Side-chain replacements in a minibinder against a Bacillus DMP19 domain protein

The target was the DNA mimic protein DMP19 C-terminal domain-containing protein from an unclassified Bacillus.

Target sequence: MKNKAKRNDAPNRDEIWNTVLATLTITEDLEDNPTLRESSILFYYYAELESGGHEAWLNWLSEDIAQAGIDNYLNELTDILKKIGADSYAEILYTYGKDMWELHLALENSGKGEKRFYEIIHKADAAYYKLDGNLQLLIEDYFVENYSQLVGEN

Starting minibinder sequence: MSRRELRRATGRLYYLLFYQERRVKKSGTSEEVARLAILEGLVEEVEEMRRDVARVKRRSNRTGDEEELEEAKEELYELIMEAIDVAESMS

Computed backbone of the complex, before any changes:
Amino acid sequence: MKNKAKRNDAPNRDEIWNTVLATLTITEDLEDNPTLRESSILFYYYAELESGGHEAWLNWLSEDIAQAGIDNYLNELTDILKKIGADSYAEILYTYGKDMWELHLALENSGKGEKRFYEIIHKADAAYYKLDGNLQLLIEDYFVENYSQLVGEN
Amino acid sequence: MSRRELRRATGRLYYLLFYQERRVKKSGTSEEVARLAILEGLVEEVEEMRRDVARVKRRSNRTGDEEELEEAKEELYELIMEAIDVAESMS
């Protein structure tokens, strides 16, 4: 007779991080799981910022931002950031987020405003990099605190 | 191929990169450290090609050359999948 699965011991932070990310990257429909949706928004903001800054975030999240509308998307993202204790990151988006989006659209649609766009992008990115890795730790804490809701564990 | 599909593939690559970095840092042999460096180099190439796709998209908006954009997206996807294959082969 086989034993019950032995992995019901509490996973460590690295195991939690990996399992949540695996779940996020394979899940197609997030609207029925608000905690998973919030985690996806956090992860893709973090991942894009680490890859190519706010320009990468705008380029690769533009369809999601356009679908929700910029005000709705920023409100949701900043609310999530504040909830996890990332108030300094939310402040970056309060300060620059709407201007970055409007300049992104102007650049995409008419090729205008490139200099001003990159000036604002560089300011937002500098503010982000000054906080130097704090966001990842806050996301990890959030995943640990919400693990069972995120992966349906028991 | 949609840009959303490319973003999801990139997300999986970052998940695998994080997994291998933590594993190799904790207990990796010198051979595993060298393999991780190869993976990290591929990820840097992926990041550069993602910037290139964005630039090609802007050019496509002006010129109407959809073929160039689709080629750039296909090249990006192939590079992402190569990096994923390397990452999966390490474990």
């Amino acid at each position: 007779m086989k034993n019950k699965a032995k992995r019901n011991d509490a996973p460590n932070r690295d195991e939690i991080w990996n399992t949540v990310l695996a779940t996020l990257t394979i899940t197609e429909d997030l609207e029925d799981n608000p905690t998973l949706r919030e985690s996806s928004i956090l992860f893709y903001y973090y991942a894009e910022l680490e890859s190519g800054g706010h320009e990468a975030w705008l380029n690769w999240l533009s369809e999601d931002i356009a679908q929700a509308g910029i005000d709705n998307y920023l409100n949701e993202l900043t609310d999530i950031l504040k909830k996890i204790g990332a108030d300094s990151y939310a402040e970056i988006l309060y300060t620059y987020g709407k201007d970055m989006w409007e300049l992104h659209l102007a650049l995409e649609n008419s090729g205008k405003g490139e200099k001003r766009f990159y000036e604002i992008i560089h300011k937002a990115d500098a503010a982000y990099y000054k906080l130097d890795g704090n966001l990842q730790l806050l996301i990890e804490d959030y995943f640990v605190e919400n693990y069972s809701q995120l992966v349906g564990e028991n | 191929m949609s840009r959303r599909e490319l973003r999801r593939a990139t997300g999986r690559l970052y998940y695998l990169l994080f997994y291998q970095e933590r594993r190799v840092k904790k207990s990796g042999t010198s051979e595993e450290v060298a393999r991780l460096a190869i993976l990290e180099g591929l990820v840097e190439e992926v990041e550069e090609m993602r910037r290139d796709v964005a630039r090609v998209k802007r050019r496509s908006n002006r010129t109407g050359d959809e073929e160039e954009l689709e080629e750039a997206k296909e090249e990006l996807y192939e590079l992402i999948m190569e990096a994923i294959d390397v990452a999966e082969s390490m474990s």

Every structure and every outcome described here was computed, and none was measured.

The first step, Val53Leu in the binder's second helix, left predicted affinity essentially unchanged. Leucine lay against the target's Trp60 just as valine had, while the binder's Ala54 slipped away from target Asn59. The extra carbon found no new partner, and the starting design remained the reference.

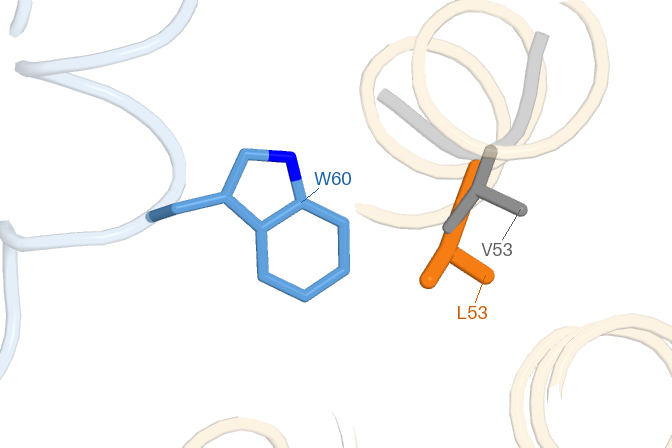
Val53Leu beside target Trp60, with the old side chain in gray, the new one in orange and target residues in blue. In every panel, a dashed line is a polar contact in that particular model; the text follows the consensus of the predictions, so the two can differ.

Tyr14Met, in the first helix, brought a large predicted gain. Tyrosine had hydrogen-bonded to the target's Ser51, whereas methionine settled against Ala47, Glu50 and Ser51. The binder's Phe18 moved from target Trp17 to Tyr46, its Arg3 gained a salt bridge with Glu63, and its Arg22 lost some packing against Asp14. A flexible, nonpolar chain probably fitted this surface better than a rigid ring. This design became the reference.

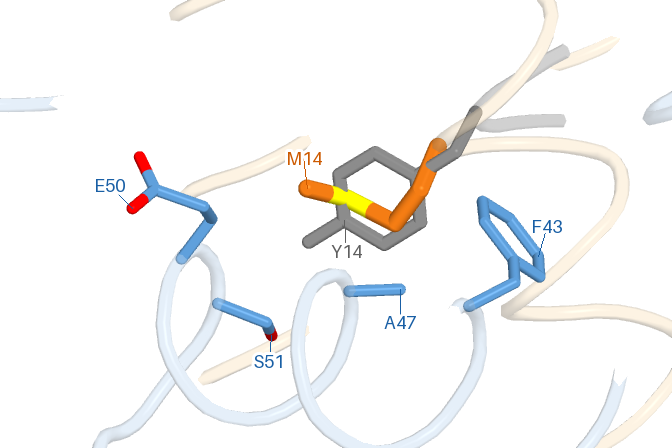
Tyr14Met with target Phe43, Ala47, Glu50 and Ser51.

Arg8Thr and Arg51Tyr together were predicted to weaken binding. Both binder positions were peripheral: Arg8 had grazed the target's Thr25, Thr27, Glu28 and Tyr44, and threonine stayed near only Thr25 and Tyr44, while position 51 brushed Glu55 before and after. The binder's Arg4 also lost a hydrogen bond to target Gln67. Removing positive charge near an acidic surface may have mattered, but the effects could not be separated. Neither replacement was kept.

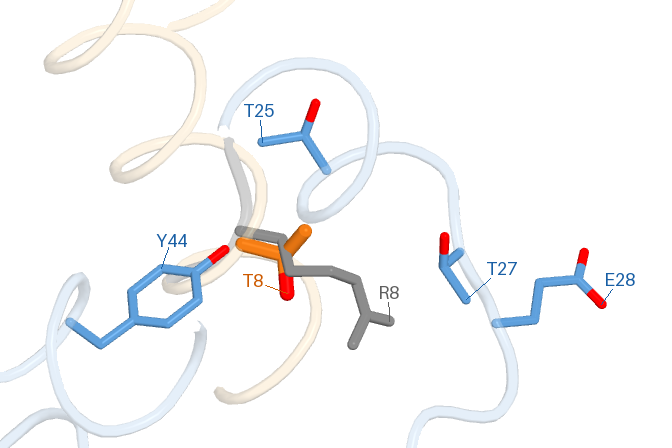
Arg8Thr with target Thr25, Thr27, Glu28 and Tyr44.

With Gly11Ala and Tyr19Lys, both in the first helix, the modelled interface improved. Glycine had made only glancing contact with the target's Thr25, Phe43 and Tyr44, and alanine now rested its methyl group on Tyr44. Lysine preserved the tyrosine's contact with target Asn18. Alanine generally stabilizes a helix relative to glycine, and lysine would complement the target's negative charge, so either could have contributed. Both entered the reference.

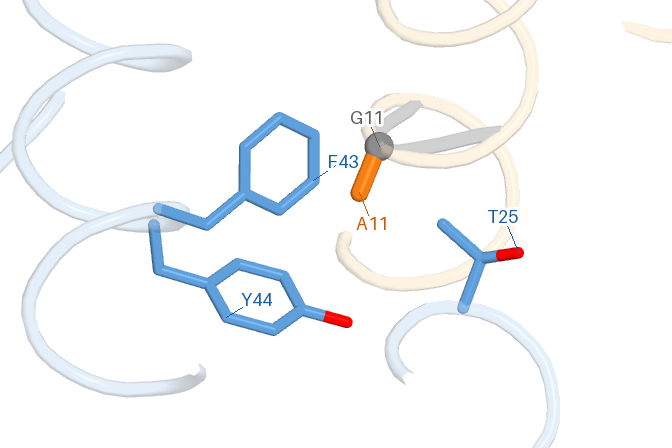
Gly11Ala with target Thr25, Phe43 and Tyr44.

Ala54Met made no appreciable difference to predicted affinity. Alanine had touched the target's Asn59, and methionine extended to Trp60 as well, but the binder's Val53 lost its own contact with that ring. This looked like a trade between neighbors, despite added contacts from binder Arg3 to target Glu63 and binder Ala11 to target Phe43. Alanine stayed.

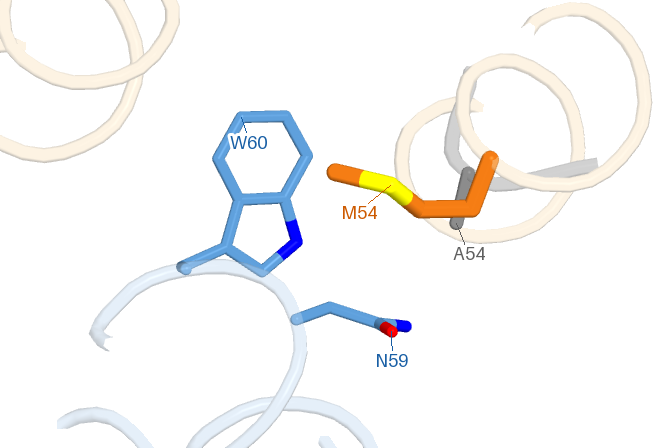
Ala54Met with target Asn59 and Trp60.

Lys19Leu caused a large predicted loss. Lysine had lain along the target's Asn18, which leucine scarcely reached. The binder's Arg22 also came away from target Trp17, and its Glu47 lost a hydrogen bond to Ser51. Since tyrosine and lysine had both held Asn18, this position probably needed a long side chain with a polar tip. The reference kept lysine.

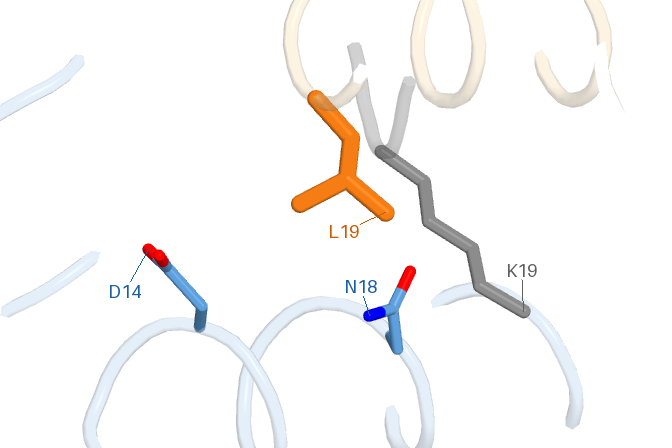
Lys19Leu with target Asp14 and Asn18.

Predicted affinity held level with Arg12Tyr. The binder's arginine had leaned on target Thr25, and the aromatic ring covered both Thr25 and Ile26. That broader contact brought no evident benefit, and the replacement was set aside.

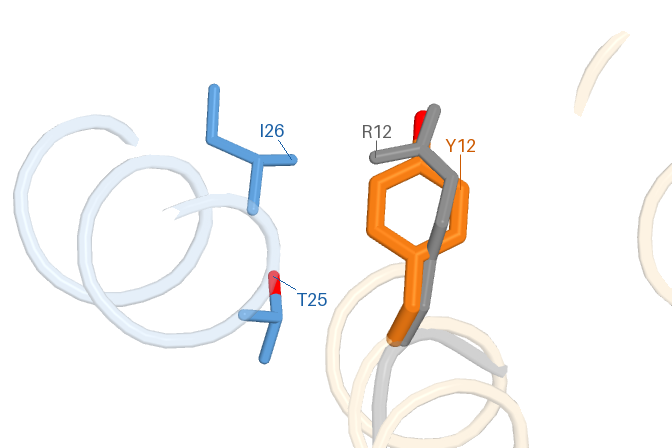
Arg12Tyr with target Thr25 and Ile26.

When Arg3Tyr was combined with Arg22His, the modelled interface deteriorated sharply. Tyrosine retained contact with the target's Trp60 and touched Glu63, but gave up the arginine's hydrogen bonds to Ser62 and the Asn59 backbone. Arg22 had formed salt bridges with target Asp14 and Glu140 and rested against Trp17; histidine, shorter and mostly uncharged, only skimmed Asp14. The binder's Phe18 also lost target Phe43, Tyr46 and Glu50, which suggested a loosening of that end of the helix. Both arginines were retained.

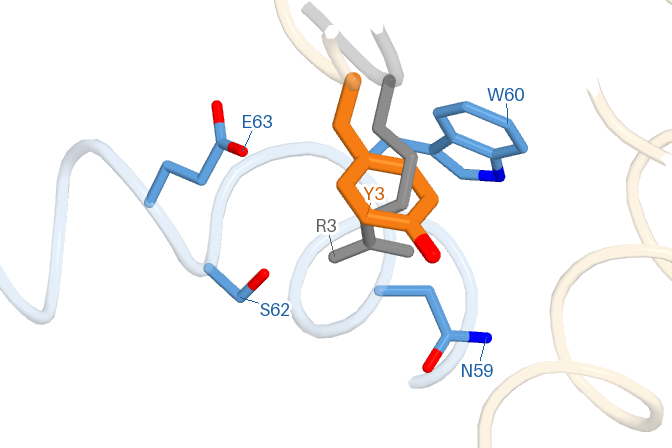
Arg3Tyr with target Asn59, Trp60, Ser62 and Glu63.

The next step, Arg7Lys, was neutral in the prediction. Like arginine, the binder's lysine ran along target Tyr44, Trp60 and Leu61 and formed a salt bridge with Asp64. Only the hydrogen bond to the Trp60 backbone disappeared, and it was apparently dispensable. The reference did not change.

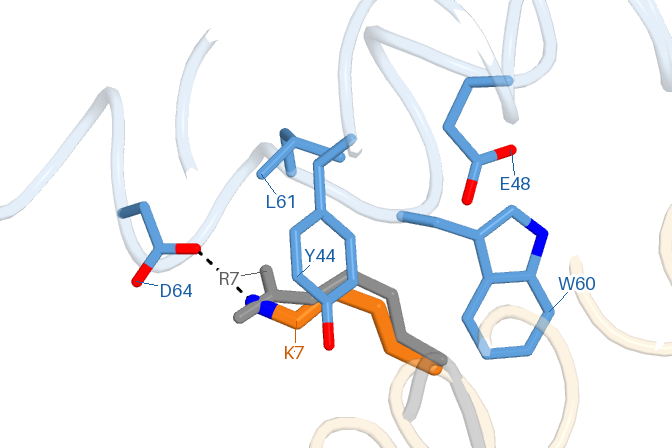
Arg7Lys with target Tyr44, Glu48, Trp60, Leu61 and Asp64.

Pairing Arg7Lys with Ala54Met gave neither a predicted gain nor a loss. Each behaved as it had alone: lysine kept the Asp64 salt bridge without the backbone hydrogen bond, and methionine reached target Trp60 as the binder's Val53 left it. A new hydrogen bond from binder Arg50 to target Ser51 did not tip the balance, and the pair was dropped.

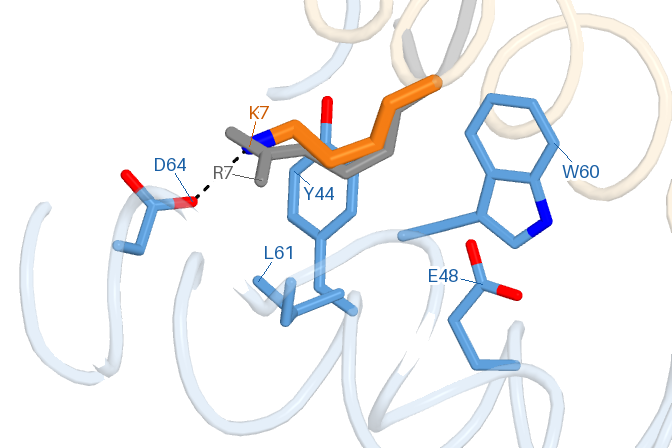
Arg7Lys with target Tyr44, Glu48, Trp60, Leu61 and Asp64.

Arg8Glu with Asp52Glu left predicted binding about where it was. Position 8 only grazed the target's Tyr44 with either side chain, and position 52 had no persistent partner. The binder's Arg4 lost its salt bridge with target Glu63, and its Arg12 left Thr25. Tolerance of this charge reversal argued against a need for positive charge at position 8. Neither replacement was adopted.

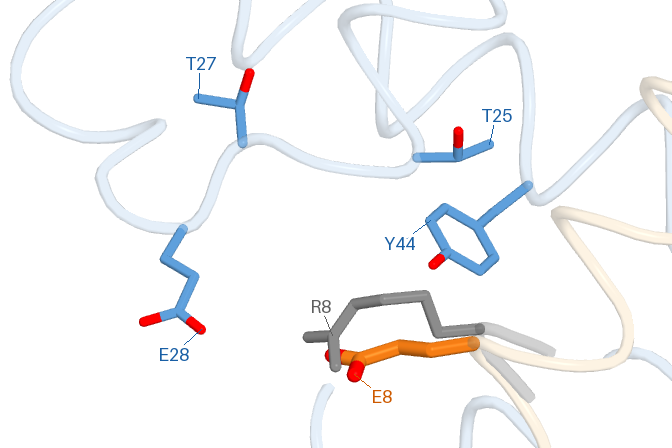
Arg8Glu with target Thr25, Thr27, Glu28 and Tyr44.

After Lys57Met, predicted affinity was much the same. The binder gave up a salt bridge with target Glu108, and methionine turned to Trp60 instead. Nonpolar contact may have compensated for the lost ion pair, but with no net advantage the reference kept Lys57.

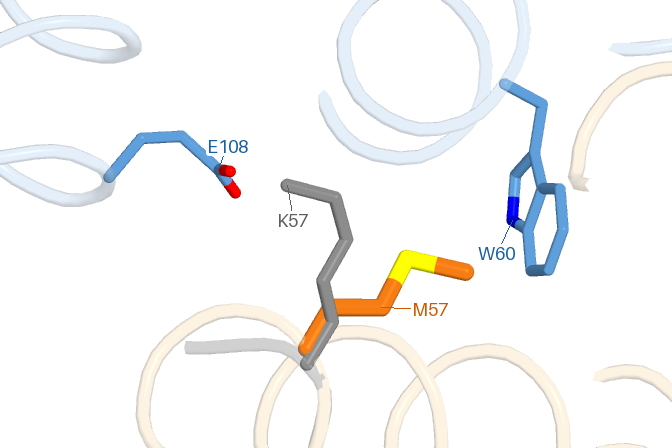
Lys57Met with target Trp60 and Glu108.

Ala54Met together with Ile80Leu was predicted neither to strengthen nor to weaken binding. Methionine again added target Trp60 to its Asn59 contact at the expense of the binder's Val53. Position 80, in the third helix, made no lasting contact with the target as isoleucine or leucine. Neither was carried forward.

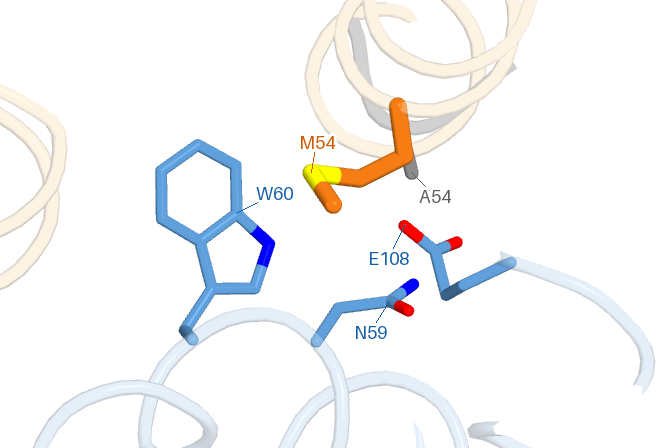
Ala54Met with target Asn59, Trp60 and Glu108.

Arg3Phe and Arg7Lys produced no clear predicted change. Phenylalanine stayed against the target's Trp60 but could not hydrogen-bond to Asn59 or Ser62, and lysine behaved as before. An aromatic ring was thus acceptable at binder position 3, which pointed to Arg22His as the likelier cause of the earlier loss with Arg3Tyr, although it was never tried alone. The reference stood.

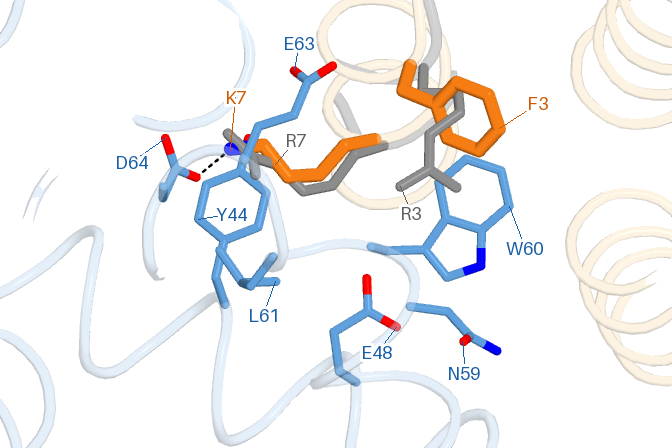
Arg7Lys and Arg3Phe with target Tyr44, Glu48, Asn59, Trp60, Leu61, Glu63 and Asp64.

The modelled interface was indifferent to Arg55Lys and Ser91Asn. Neither position, in the second helix and at the binder's C terminus respectively, engaged the target consistently before or after. These conservative replacements were not kept.

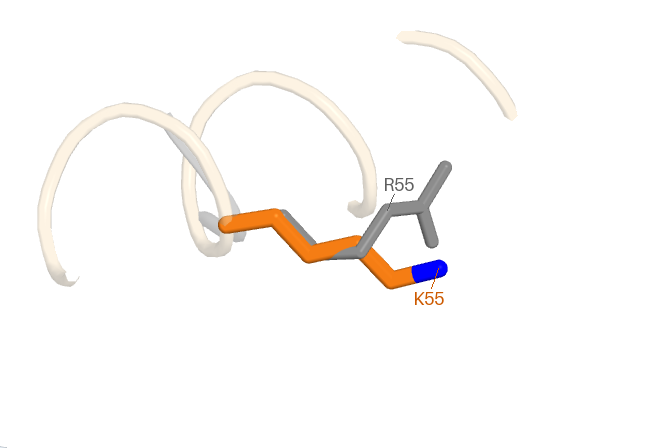
Arg55Lys, with no target residue close enough to be drawn.

With Arg50Pro and Leu76Phe, predicted affinity was far lower. Proline touched the target's Asn59 and Trp60 but could not replace the arginine's salt bridge with Glu48, while phenylalanine met Trp60 as leucine had. The binder's Arg4 lost its salt bridges with target Glu63 and Asp64, although its Arg51 gained one with Glu55. Proline lacks a backbone amide hydrogen and may have distorted the second helix, making it the stronger suspect, but the bulkier Phe76 could not be excluded. Both were discarded.

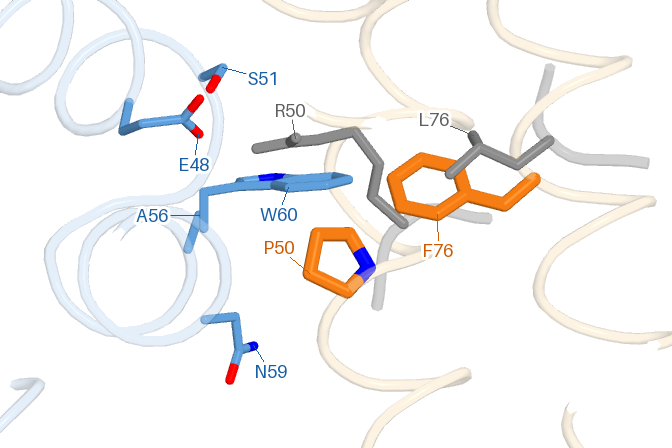
Arg50Pro and Leu76Phe with target Glu48, Ser51, Ala56, Asn59 and Trp60.

Arg7Leu had little effect on predicted binding. Leucine kept the contacts with target Tyr44 and Leu61 while losing Trp60 and the Asp64 salt bridge, and the binder's Arg3 and Arg4 lost polar links to Ser62 and Glu63 respectively. Arginine, lysine and leucine all covered Tyr44 and Leu61, so the aliphatic part of this side chain probably mattered more than its charge. Arg7 remained.

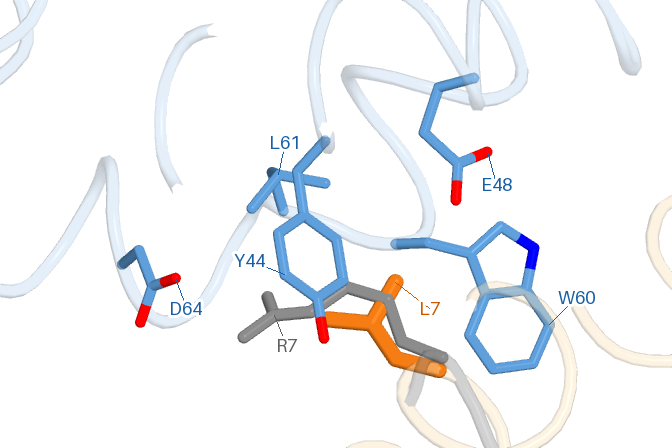
Arg7Leu with target Tyr44, Glu48, Trp60, Leu61 and Asp64.

Arg3His with Val53Tyr also left predicted affinity level. Histidine preserved the hydrogen bond to the target's Asn59 backbone and the contact with Trp60, but not the bond to Ser62. Tyrosine took over the valine's contact with Trp60, and the binder's Lys57 lost its salt bridge with target Glu108. The surroundings of Trp60 again seemed accommodating, and the reference was unchanged.

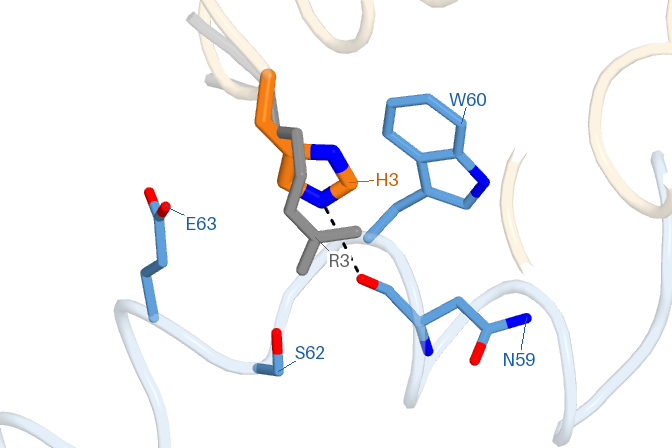
Arg3His with target Asn59, Trp60, Ser62 and Glu63.

The best design overall carried Gly11Ala, Tyr14Met and Tyr19Lys. Its interface was modelled with confidence, and it showed a large predicted gain over the start.

Final sequence: MSRRELRRATARLMYLLFKQERRVKKSGTSEEVARLAILEGLVEEVEEMRRDVARVKRRSNRTGDEEELEEAKEELYELIMEAIDVAESMS

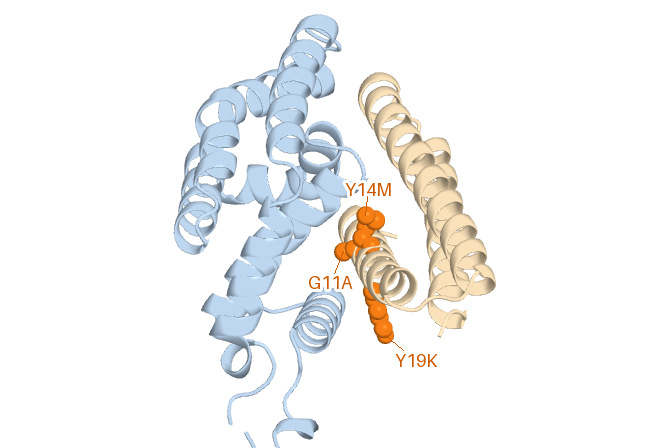
The whole final complex, with the target in pale blue, the binder in pale orange and the side chains that differ from the start as orange spheres.

For this target, the predictions favored a close fit along the binder's first helix. Position 14 did much better with flexible methionine than with tyrosine against target Glu50 and Ser51. Alongside it, the binder's Phe18 covered target Phe43, Tyr46 and Glu50, and its Tyr15 covered Asn18, Leu21 and Ala22, though neither was varied. A small alanine at position 11 against target Tyr44 and a long, polar-tipped lysine at 19 against Asn18 were favored as a pair.

The target's Trp60 gathered binder positions 3, 6, 7, 50, 53 and 76 around it. Positions 3, 7 and 53 accepted varied side chains that offered nonpolar surface, and extra bulk at 53 or 54 brought no predicted gain. The target's acidic residues were met by basic ones: binder Arg22 and Lys26 at Asp14, Arg22 also at Glu140, Arg50 at Glu48, Arg4 at Glu63 and Asp64, and Arg58 at Glu108. The charges at positions 7 and 57 could each be spared.

The predictions argued most directly against leucine at position 19. From paired replacements, and so less certainly, they also argued against shortening Arg22, putting proline at position 50, and exchanging Arg8 and Arg51 together for threonine and tyrosine.